Designing a minibinder against the chaperone SecB

The surface this binder covers on SecB, a protein-export chaperone from Sphingobacteriaceae, is a largely nonpolar helical face bordered by a strand and loops. The structures and outcomes described here come from a computational model and have not been verified by measurement.

Target sequence: MKKNKASGFKLDSFTVVNFNIERKPIKQTKGEIDIEPSGVIDRKSKNFSLILNVKVKDKNDSFNLSLTSIGSFLFRDDMTSKELSNYFLTNAPAIIFPYVRAYISSVTALSGLAAVNLPVMNLSNLRDELSKNIKELDYEADVI

Starting binder: QISKYNSKEYQKKQAEQALEILEEDYKYFKENVLEFGDGDAEEFFENFYEVNKKMLEQKLEFLN

Backbone model:
Amino acid sequence: MKKNKASGFKLDSFTVVNFNIERKPIKQTKGEIDIEPSGVIDRKSKNFSLILNVKVKDKNDSFNLSLTSIGSFLFRDDMTSKELSNYFLTNAPAIIFPYVRAYISSVTALSGLAAVNLPVMNLSNLRDELSKNIKELDYEADVI
Amino acid sequence: QISKYNSKEYQKKQAEQALEILEEDYKYFKENVLEFGDGDAEEFFENFYEVNKKMLEQKLEFLN
């Protein structure tokens, strides 16, 4: 039973579709993270897919990892791209990034070595880059 | 060997830090993301949070 009025924007799934890591049992330093976000709006399926390509390494080369995740979100039919822009550019990254951070910490903790914990990071850079890499599938191609 | 950089004590400290971060992310999510009344996102995040917390706690138990 829902507690409040639903926003109409729901996380449907979180999937790590690729993960690679190389580790050396030497001193870890603070990770340097690079995230390349992109997104796809599909109004027929009412789906937004947030794609994060994540690379993390430290200066000592004690670890070097890469990860691709897909966060899938459902939204209402009656929402326009402008109404949805904050959901796609702000809410989706804020919902998904904790999953990525927890996944990396948990998986690396299982490696028999010390966990790799992502540092605090500023998600505002994700918003700007995502806005440039978001596409909407156009199903009004009844002209062609 | 890897003693001081991957000692059981160092692994324990890193797992404790991972738990602390998980708790901070949970608090941030509850206070800032769910204020918009999206109960489905809350349930999904709580399930994910519980799984990850359990895994890290088990790691800590193995290290004791």
């Amino acid at each position: 039973m829902k507690k409040n009025k639903a926003s109409g924007f729901k996380l449907d799934s979180f999937t790590v579709v690729n993960f690679n890591i190389e580790r050396k049992p030497i001193k870890q330093t603070k990770g340097e993270i690079d995230i390349e976000p992109s997104g796809v709006i599909d109004r027929k399926s009412k789906n937004f897919s947030l794609i994060l390509n994540v690379k993390v390494k430290d200066k000592n080369d004690s670890f070097n990892l890469s990860l691709t995740s897909i966060g899938s979100f459902l939204f209402r039919d009656d929402m326009t791209s402008k109404e949805l822009s904050n959901y796609f550019l702000t809410n989706a990254p804020a919902i998904i990034f904790p999953y990525v951070r927890a996944y990396i910490s948990s998986v690396t903790a299982l490696s028999g070595l010390a966990a790799v914990n992502l540092p605090v990071m500023n998600l505002s850079n994700l918003r700007d880059e995502l806005s440039k890499n978001i596409k909407e599938l156009d199903y009004e191609a009844d002209v062609i | 060997q890897i003693s001081k950089y991957n000692s059981k004590e160092y692994q324990k400290k890193q797992a404790e830090q991972a738990l602390e971060i998980l708790e901070e992310d949970y608090k941030y999510f509850k206070e800032n993301v769910l204020e918009f009344g999206d109960g489905d996102a809350e349930e999904f995040f709580e399930n994910f949070y519980e799984v990850n917390k359990k895994m890290l706690e088990q790691k800590l138990e193995f290290l004791n």

The 64-residue binder lays two helices across this face. Its Phe29 and Val33 rest on target Ile95, its Phe45 and Phe48 on target Tyr99, and its Gln11 and Gln14 along the target loop from Gly112 to Asn117. Each step makes substitutions in the binder and is compared with the reference, the best design up to that point.

1. What does Asp25Ser + Phe44Lys do? In the first helix, Asp25 touches target Pro98 and forms a salt bridge with target Arg101. In the second, Phe44 lies against target Leu11, Phe14 and Tyr99. Prediction: The pair is computed to be favorable and becomes the reference. The binder shifts, Ser25 hydrogen-bonds to the backbone of target Pro98, and Lys44 only grazes target Tyr99. Binder Ala18 and Ile21 gain contacts with the target helix, while binder Asn52 loses a hydrogen bond. The new seating may outweigh the lost salt bridge and aromatic packing, but neither substitution can be credited alone.

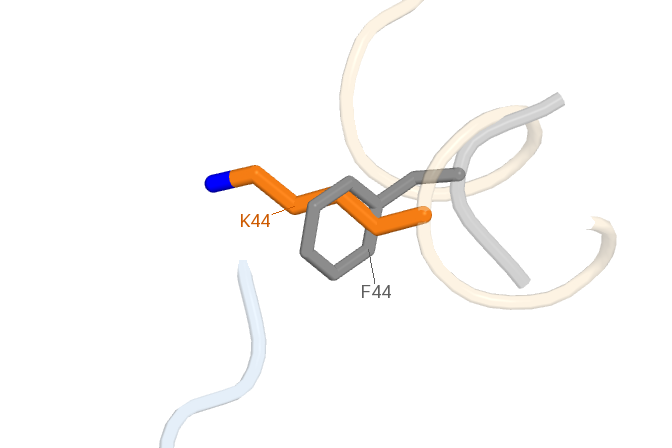
Phe44Lys, with no target residue near enough to draw; close-ups show the old side chain in gray, the new one in orange and target residues in blue. Dashes in these pictures mark polar contacts in a single prediction; the description keeps to bonds found in a majority of the models.

2. How does Phe36Arg + Lys44Phe fare? Phe36, at the end of the first helix, contacts target Leu11, and Lys44 skims target Tyr99. Prediction: This is strongly unfavorable in the model, which finds no reliable placement for the binder. Phe44 was accommodated in the starting design, so a charge replacing the ring at 36 is a plausible cause, though an unproven one.

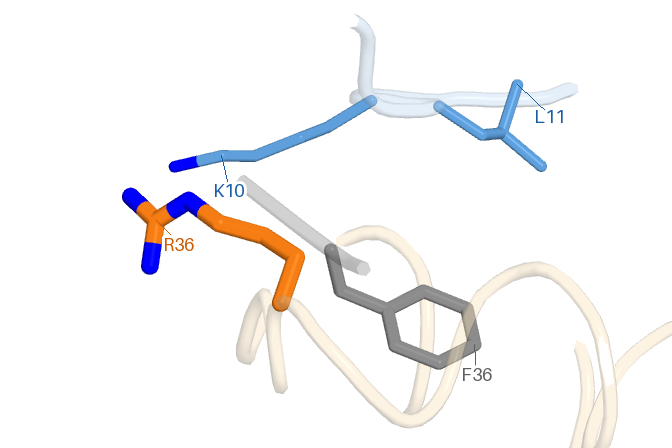
Phe36Arg near target Lys10 and Leu11.

3. What follows from Lys44Ile + Lys59Tyr? Lys44 has only its light contact with target Tyr99. Lys59, late in the second helix, touches target Ala109 and hydrogen-bonds to the backbones of target Ala109 and Leu113. Prediction: The pair is predicted to destabilize the complex greatly, leaving the binder's position uncertain. Two positive charges disappear together, and the contacts cannot say which substitution matters.

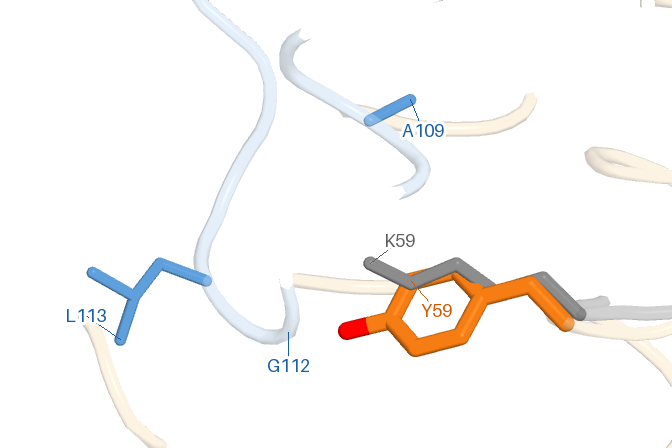
Lys59Tyr with target Ala109, Gly112 and Leu113.

4. What about Tyr5Arg + Ala18Leu? Tyr5, in the opening loop, rests on target Ile26 and Lys27, while Ala18, in the first helix, faces target Ser105. Prediction: The result is computed to be very unfavorable, and no dependable complex emerges. Leucine may be too long for the space against the target helix, or the loss of the tyrosine ring may be responsible.

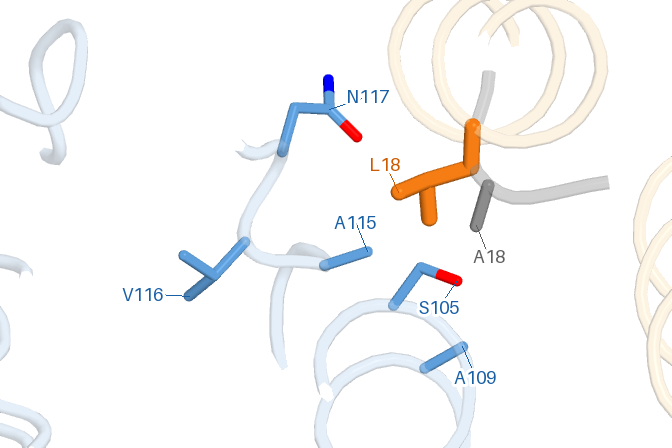
Ala18Leu with target Ser105, Ala109 and Ala115 to Asn117.

5. What is the effect of Asn52Leu? Asn52, in the second helix, lies against target Ser106. Prediction: It is predicted to destabilize the complex severely. Leu52 reaches target Ala102 as well as Ser106, but the binder moves, and its Gln14 and Gln17 lose hydrogen bonds to target Asn117. In this setting, better local packing seems to come at the expense of distant contacts.

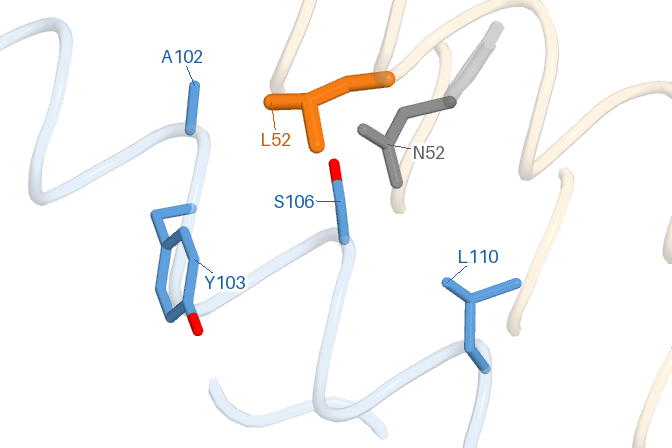
Asn52Leu with target Ala102, Tyr103, Ser106 and Leu110.

6. How does Asn6Gly + Ala41Leu compare? Asn6, in the opening loop, touches target Leu113, and Ala41, early in the second helix, touches target Leu11 and Ser13. Prediction: The pair is predicted to stabilize the complex and is carried forward. Gly6 only brushes target Gly112, while Leu41 spans target Leu11 and Ile95. The binder resettles, bringing its Phe29 onto target Pro98 and Tyr99. Leucine plausibly fills a hydrophobic gap between strand and helix, although the flexible glycine may also contribute.

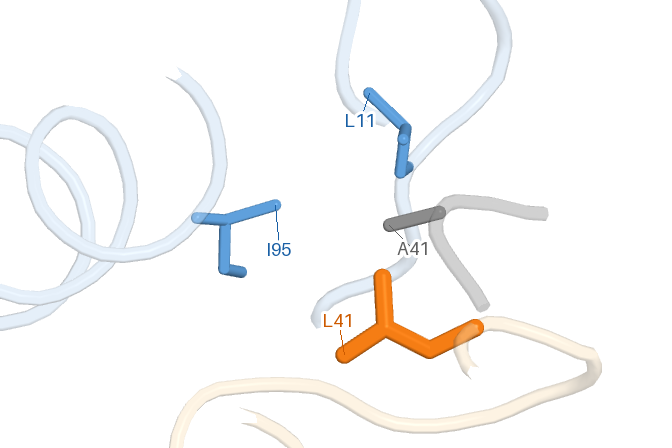
Ala41Leu with target Leu11 and Ile95.

7. What happens with Val33Ala? Val33, in the first helix, sits on target Ile95. Prediction: This substitution is computed to be highly unfavorable. Ala33 keeps no lasting contact with the target, the binder slides, and its Phe36 parts from target Asn91. Valine's two extra methyl groups appear to hold this end of the helix in register.

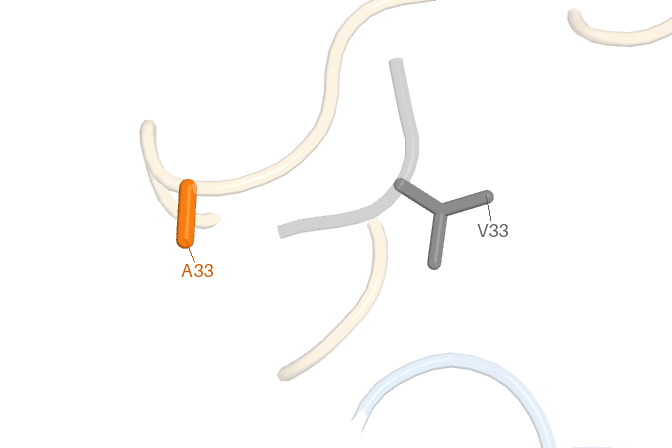
Val33Ala, with no target residue near enough to draw.

8. What does Asp38Trp + Asp40Phe do in the loop between the helices? Asp38 touches target Ala6 and Gly8, hydrogen-bonds to the backbone of the latter, and pairs its own backbone with that of target Phe9. Asp40 scarcely reaches target Leu11. Prediction: A large destabilization is predicted, with no trustworthy arrangement of the two chains. Bulky rings probably suit this turn less well than aspartates, which readily hydrogen-bond to backbone and favor tight bends.

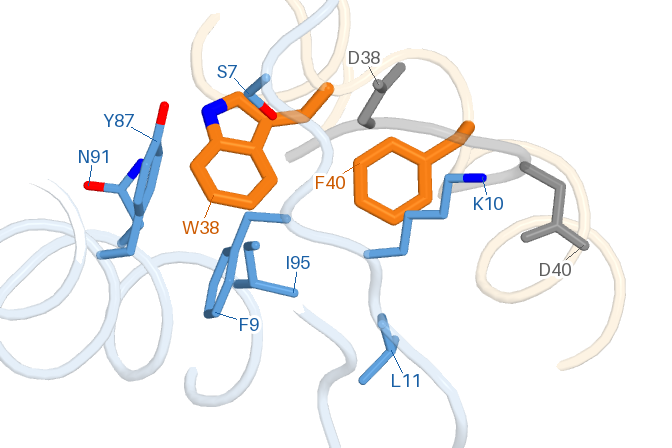
Asp38Trp + Asp40Phe with target residues including Phe9, Leu11, Asn91 and Ile95.

9. How does Tyr10Leu + Asp38Ser turn out? Tyr10, early in the first helix, covers target Ala114, and Asp38 holds the target backbone at Gly8 and Phe9. Prediction: The combination is computed to be very unfavorable, and the model cannot settle on a binding mode. Removing a ring at one end of the interface and a carboxylate at the other could loosen both.

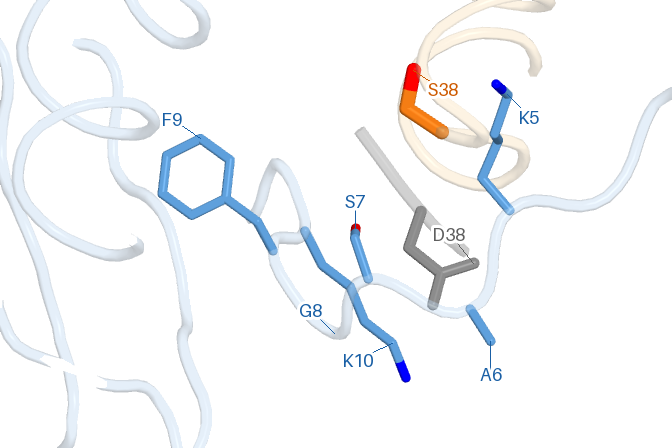
Asp38Ser beside target Lys5 to Lys10.

10. What comes of Phe36Trp? Phe36 now nestles against target Asn91, Ala94 and Ile95, with its backbone hydrogen-bonded to target Asn91. Prediction: Tryptophan is predicted to destabilize the complex markedly. It makes only glancing contact with target Ser7, Phe9, Tyr87 and Asn91. The binder shifts, and its Asp38 loses the hydrogen bond to target Gly8. The site appears to fit phenylalanine's shape closely, so being aromatic is not enough.

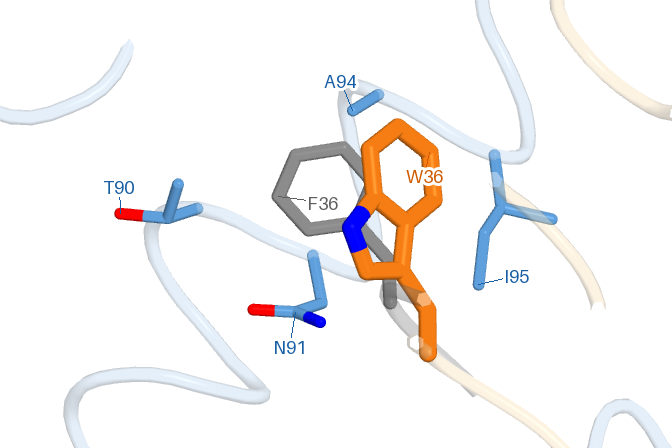
Phe36Trp with target Thr90, Asn91, Ala94 and Ile95.

11. And Tyr10Gly + Asp38Glu? Tyr10 lies on target Ala114, and Asp38 runs along the target from Ala6 to Phe9. Prediction: The pair is computed to be unfavorable, though less so than step 9. Gly10 has no persistent target contact. Glu38 touches target Ser7 and keeps the backbone pairing with target Phe9, but lacks the bond to target Gly8. Retaining the charge may soften the loss, although position 10 also differs between the two steps.

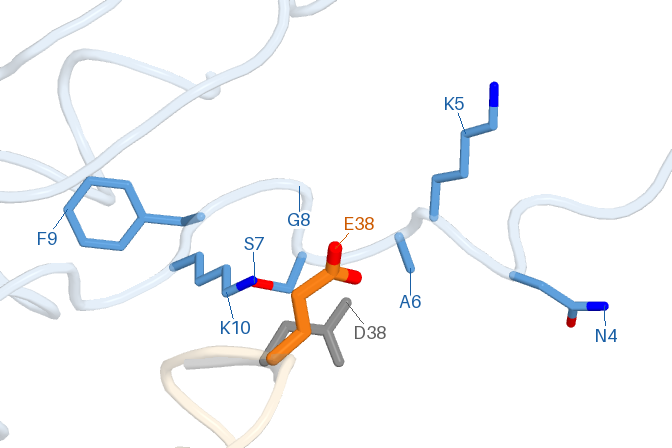
Asp38Glu beside target Asn4 to Lys10.

12. What does Phe36Ile + Leu56Ile bring? Phe36 contacts target Asn91, Ala94 and Ile95, while Leu56, in the second helix, contacts target Ser106 and Leu110. Prediction: The complex is predicted to be greatly destabilized, with no credible placement of the binder. Both sites stay hydrophobic, which suggests that shape matters: isoleucine branches close to the backbone and may mimic neither a flat ring nor leucine.

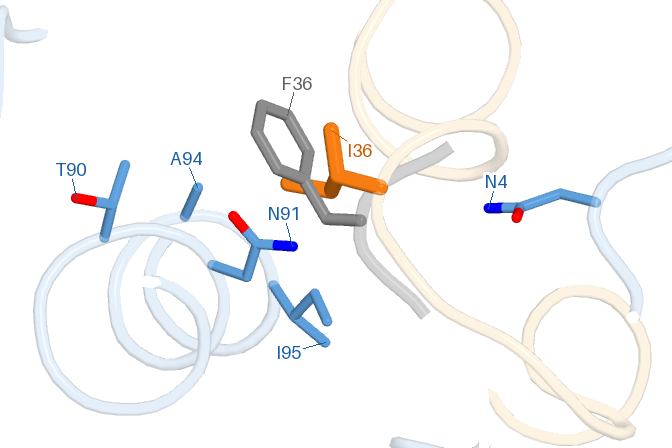
Phe36Ile with target Asn4, Thr90, Asn91, Ala94 and Ile95.

13. How does Asn52Leu + Lys59Tyr fare? In the current reference, Asn52 touches and hydrogen-bonds to target Ser106, and Lys59 rests on target Leu110. Prediction: Together they are predicted to stabilize the complex, giving a new reference. Leu52 covers target Ala102 and Ser106, Tyr59 lies on target Leu110, and binder Met55 gains target Ser106, while binder Phe48 leaves target Ala102. Both substitutions appeared in unfavorable designs, in steps 3 and 5. They may need each other or the seating reached in step 6, where Lys59 no longer has backbone hydrogen bonds to lose.

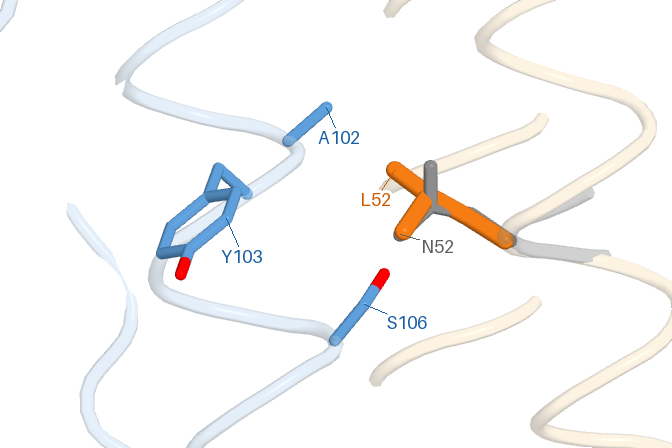
Asn52Leu with target Ala102, Tyr103 and Ser106.

14. What results from Tyr28Met + Phe36Gln? Tyr28, in the first helix, touches target Val120, and Phe36 occupies its site at target Asn91, Ala94 and Ile95. Prediction: The outcome is computed to be strongly unfavorable. Met28 adds target Phe97, Pro98 and Arg101 to its contacts, but Gln36 only skirts target Tyr87, Asn91 and Ile95, and binder Asp38 loses hydrogen bonds to target Ser7 and Gly8. As in step 10, replacing Phe36 may unseat the adjoining loop.

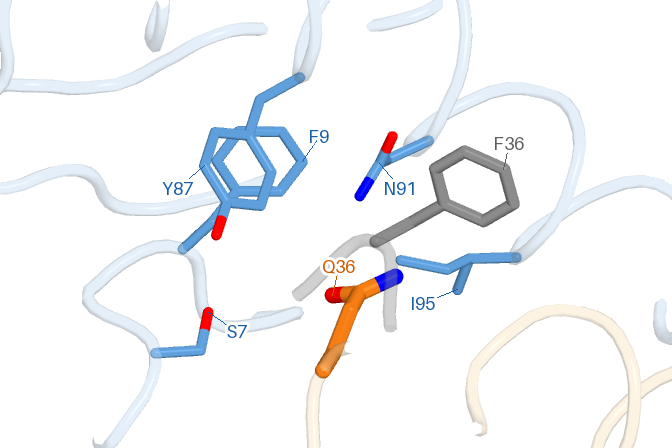
Phe36Gln with target Ser7, Phe9, Tyr87, Asn91 and Ile95.

15. What does Ala18Val do? Ala18 lies just within reach of target Ser105, Ser106 and Ala109. Prediction: It is computed to be favorable and is kept. Val18 settles against target Ser105 and Ala109, and binder Leu22 gains target Ala102, although binder Asp38 gives up target Ala6 and Ser7. Valine probably fills a shallow gap that the longer leucine of step 4 may have overfilled.

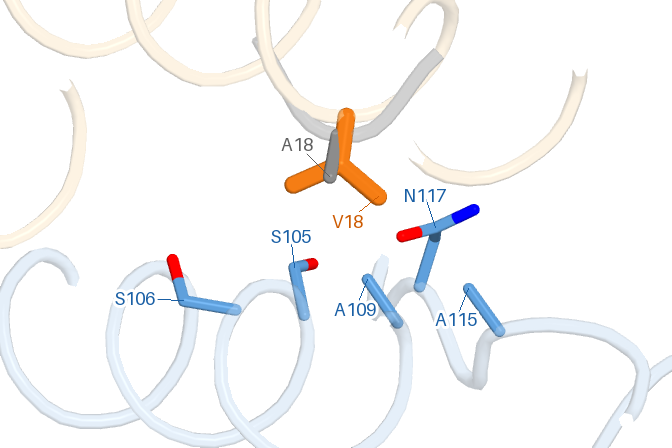
Ala18Val with target Ser105, Ser106, Ala109, Ala115 and Asn117.

16. What is the effect of Lys44Tyr + Leu52Ser? Lys44 now lies along target Leu11 and Asp12, and Leu52 covers target Ala102 and Ser106. Prediction: The pair is predicted to destabilize the complex sharply, and the binder's position becomes unclear. Serine offers little nonpolar surface, and tyrosine removes a positive charge beside an acidic target residue. Either could account for the result.

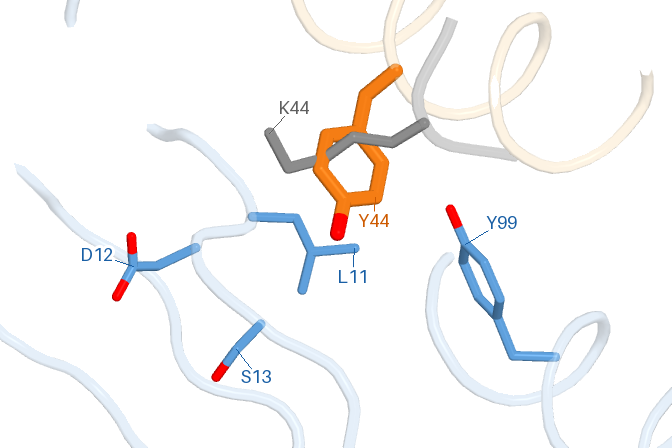
Lys44Tyr with target Leu11, Asp12, Ser13 and Tyr99.

The best design overall is that of step 15, carrying Asn6Gly + Ala18Val + Asp25Ser + Ala41Leu + Phe44Lys + Asn52Leu + Lys59Tyr. It is computed to be far more favorable than the start, with a confidently modelled interface.

Final binder: QISKYGSKEYQKKQAEQVLEILEESYKYFKENVLEFGDGDLEEKFENFYEVLKKMLEQYLEFLN

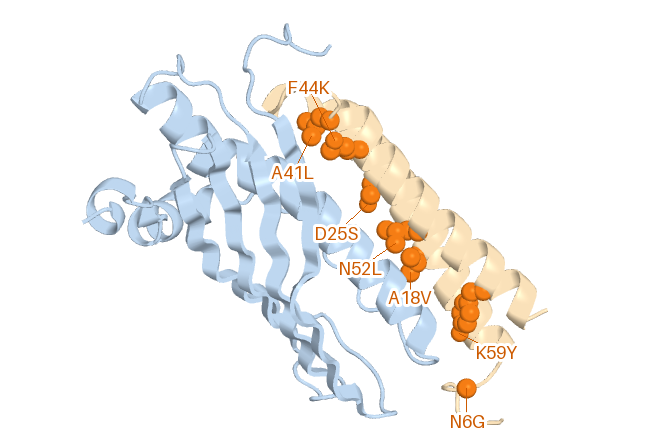
The whole final complex, with the target in pale blue, the binder in pale orange and side chains that differ from the start as orange spheres.

The predictions favor closely fitted nonpolar side chains along the target's helical face. Binder Val33, Phe36 and Leu41 gather around target Ile95, and binder Phe29, Phe45 and Phe48 around target Tyr99. Binder Val18 suits the shallow surface at target Ser105 and Ala109. Binder Leu52 and Tyr59 extend the packing from target Ala102 to Leu110, though they are favorable only as a pair in the later setting. Single substitutions give the firmest evidence, supporting valine at 18 and 33 and phenylalanine at 36.

At the edges, the predictions favor binder Asp38 against the backbone of target Gly8 and Phe9, Lys44 beside target Asp12, Ser25 near target Arg101 and Tyr10 on target Ala114, although each is tested only alongside other substitutions. They argue against shrinking Val33, replacing Phe36, putting bulky rings in the connecting loop, and gaining local contacts at the cost of the binder's hold elsewhere.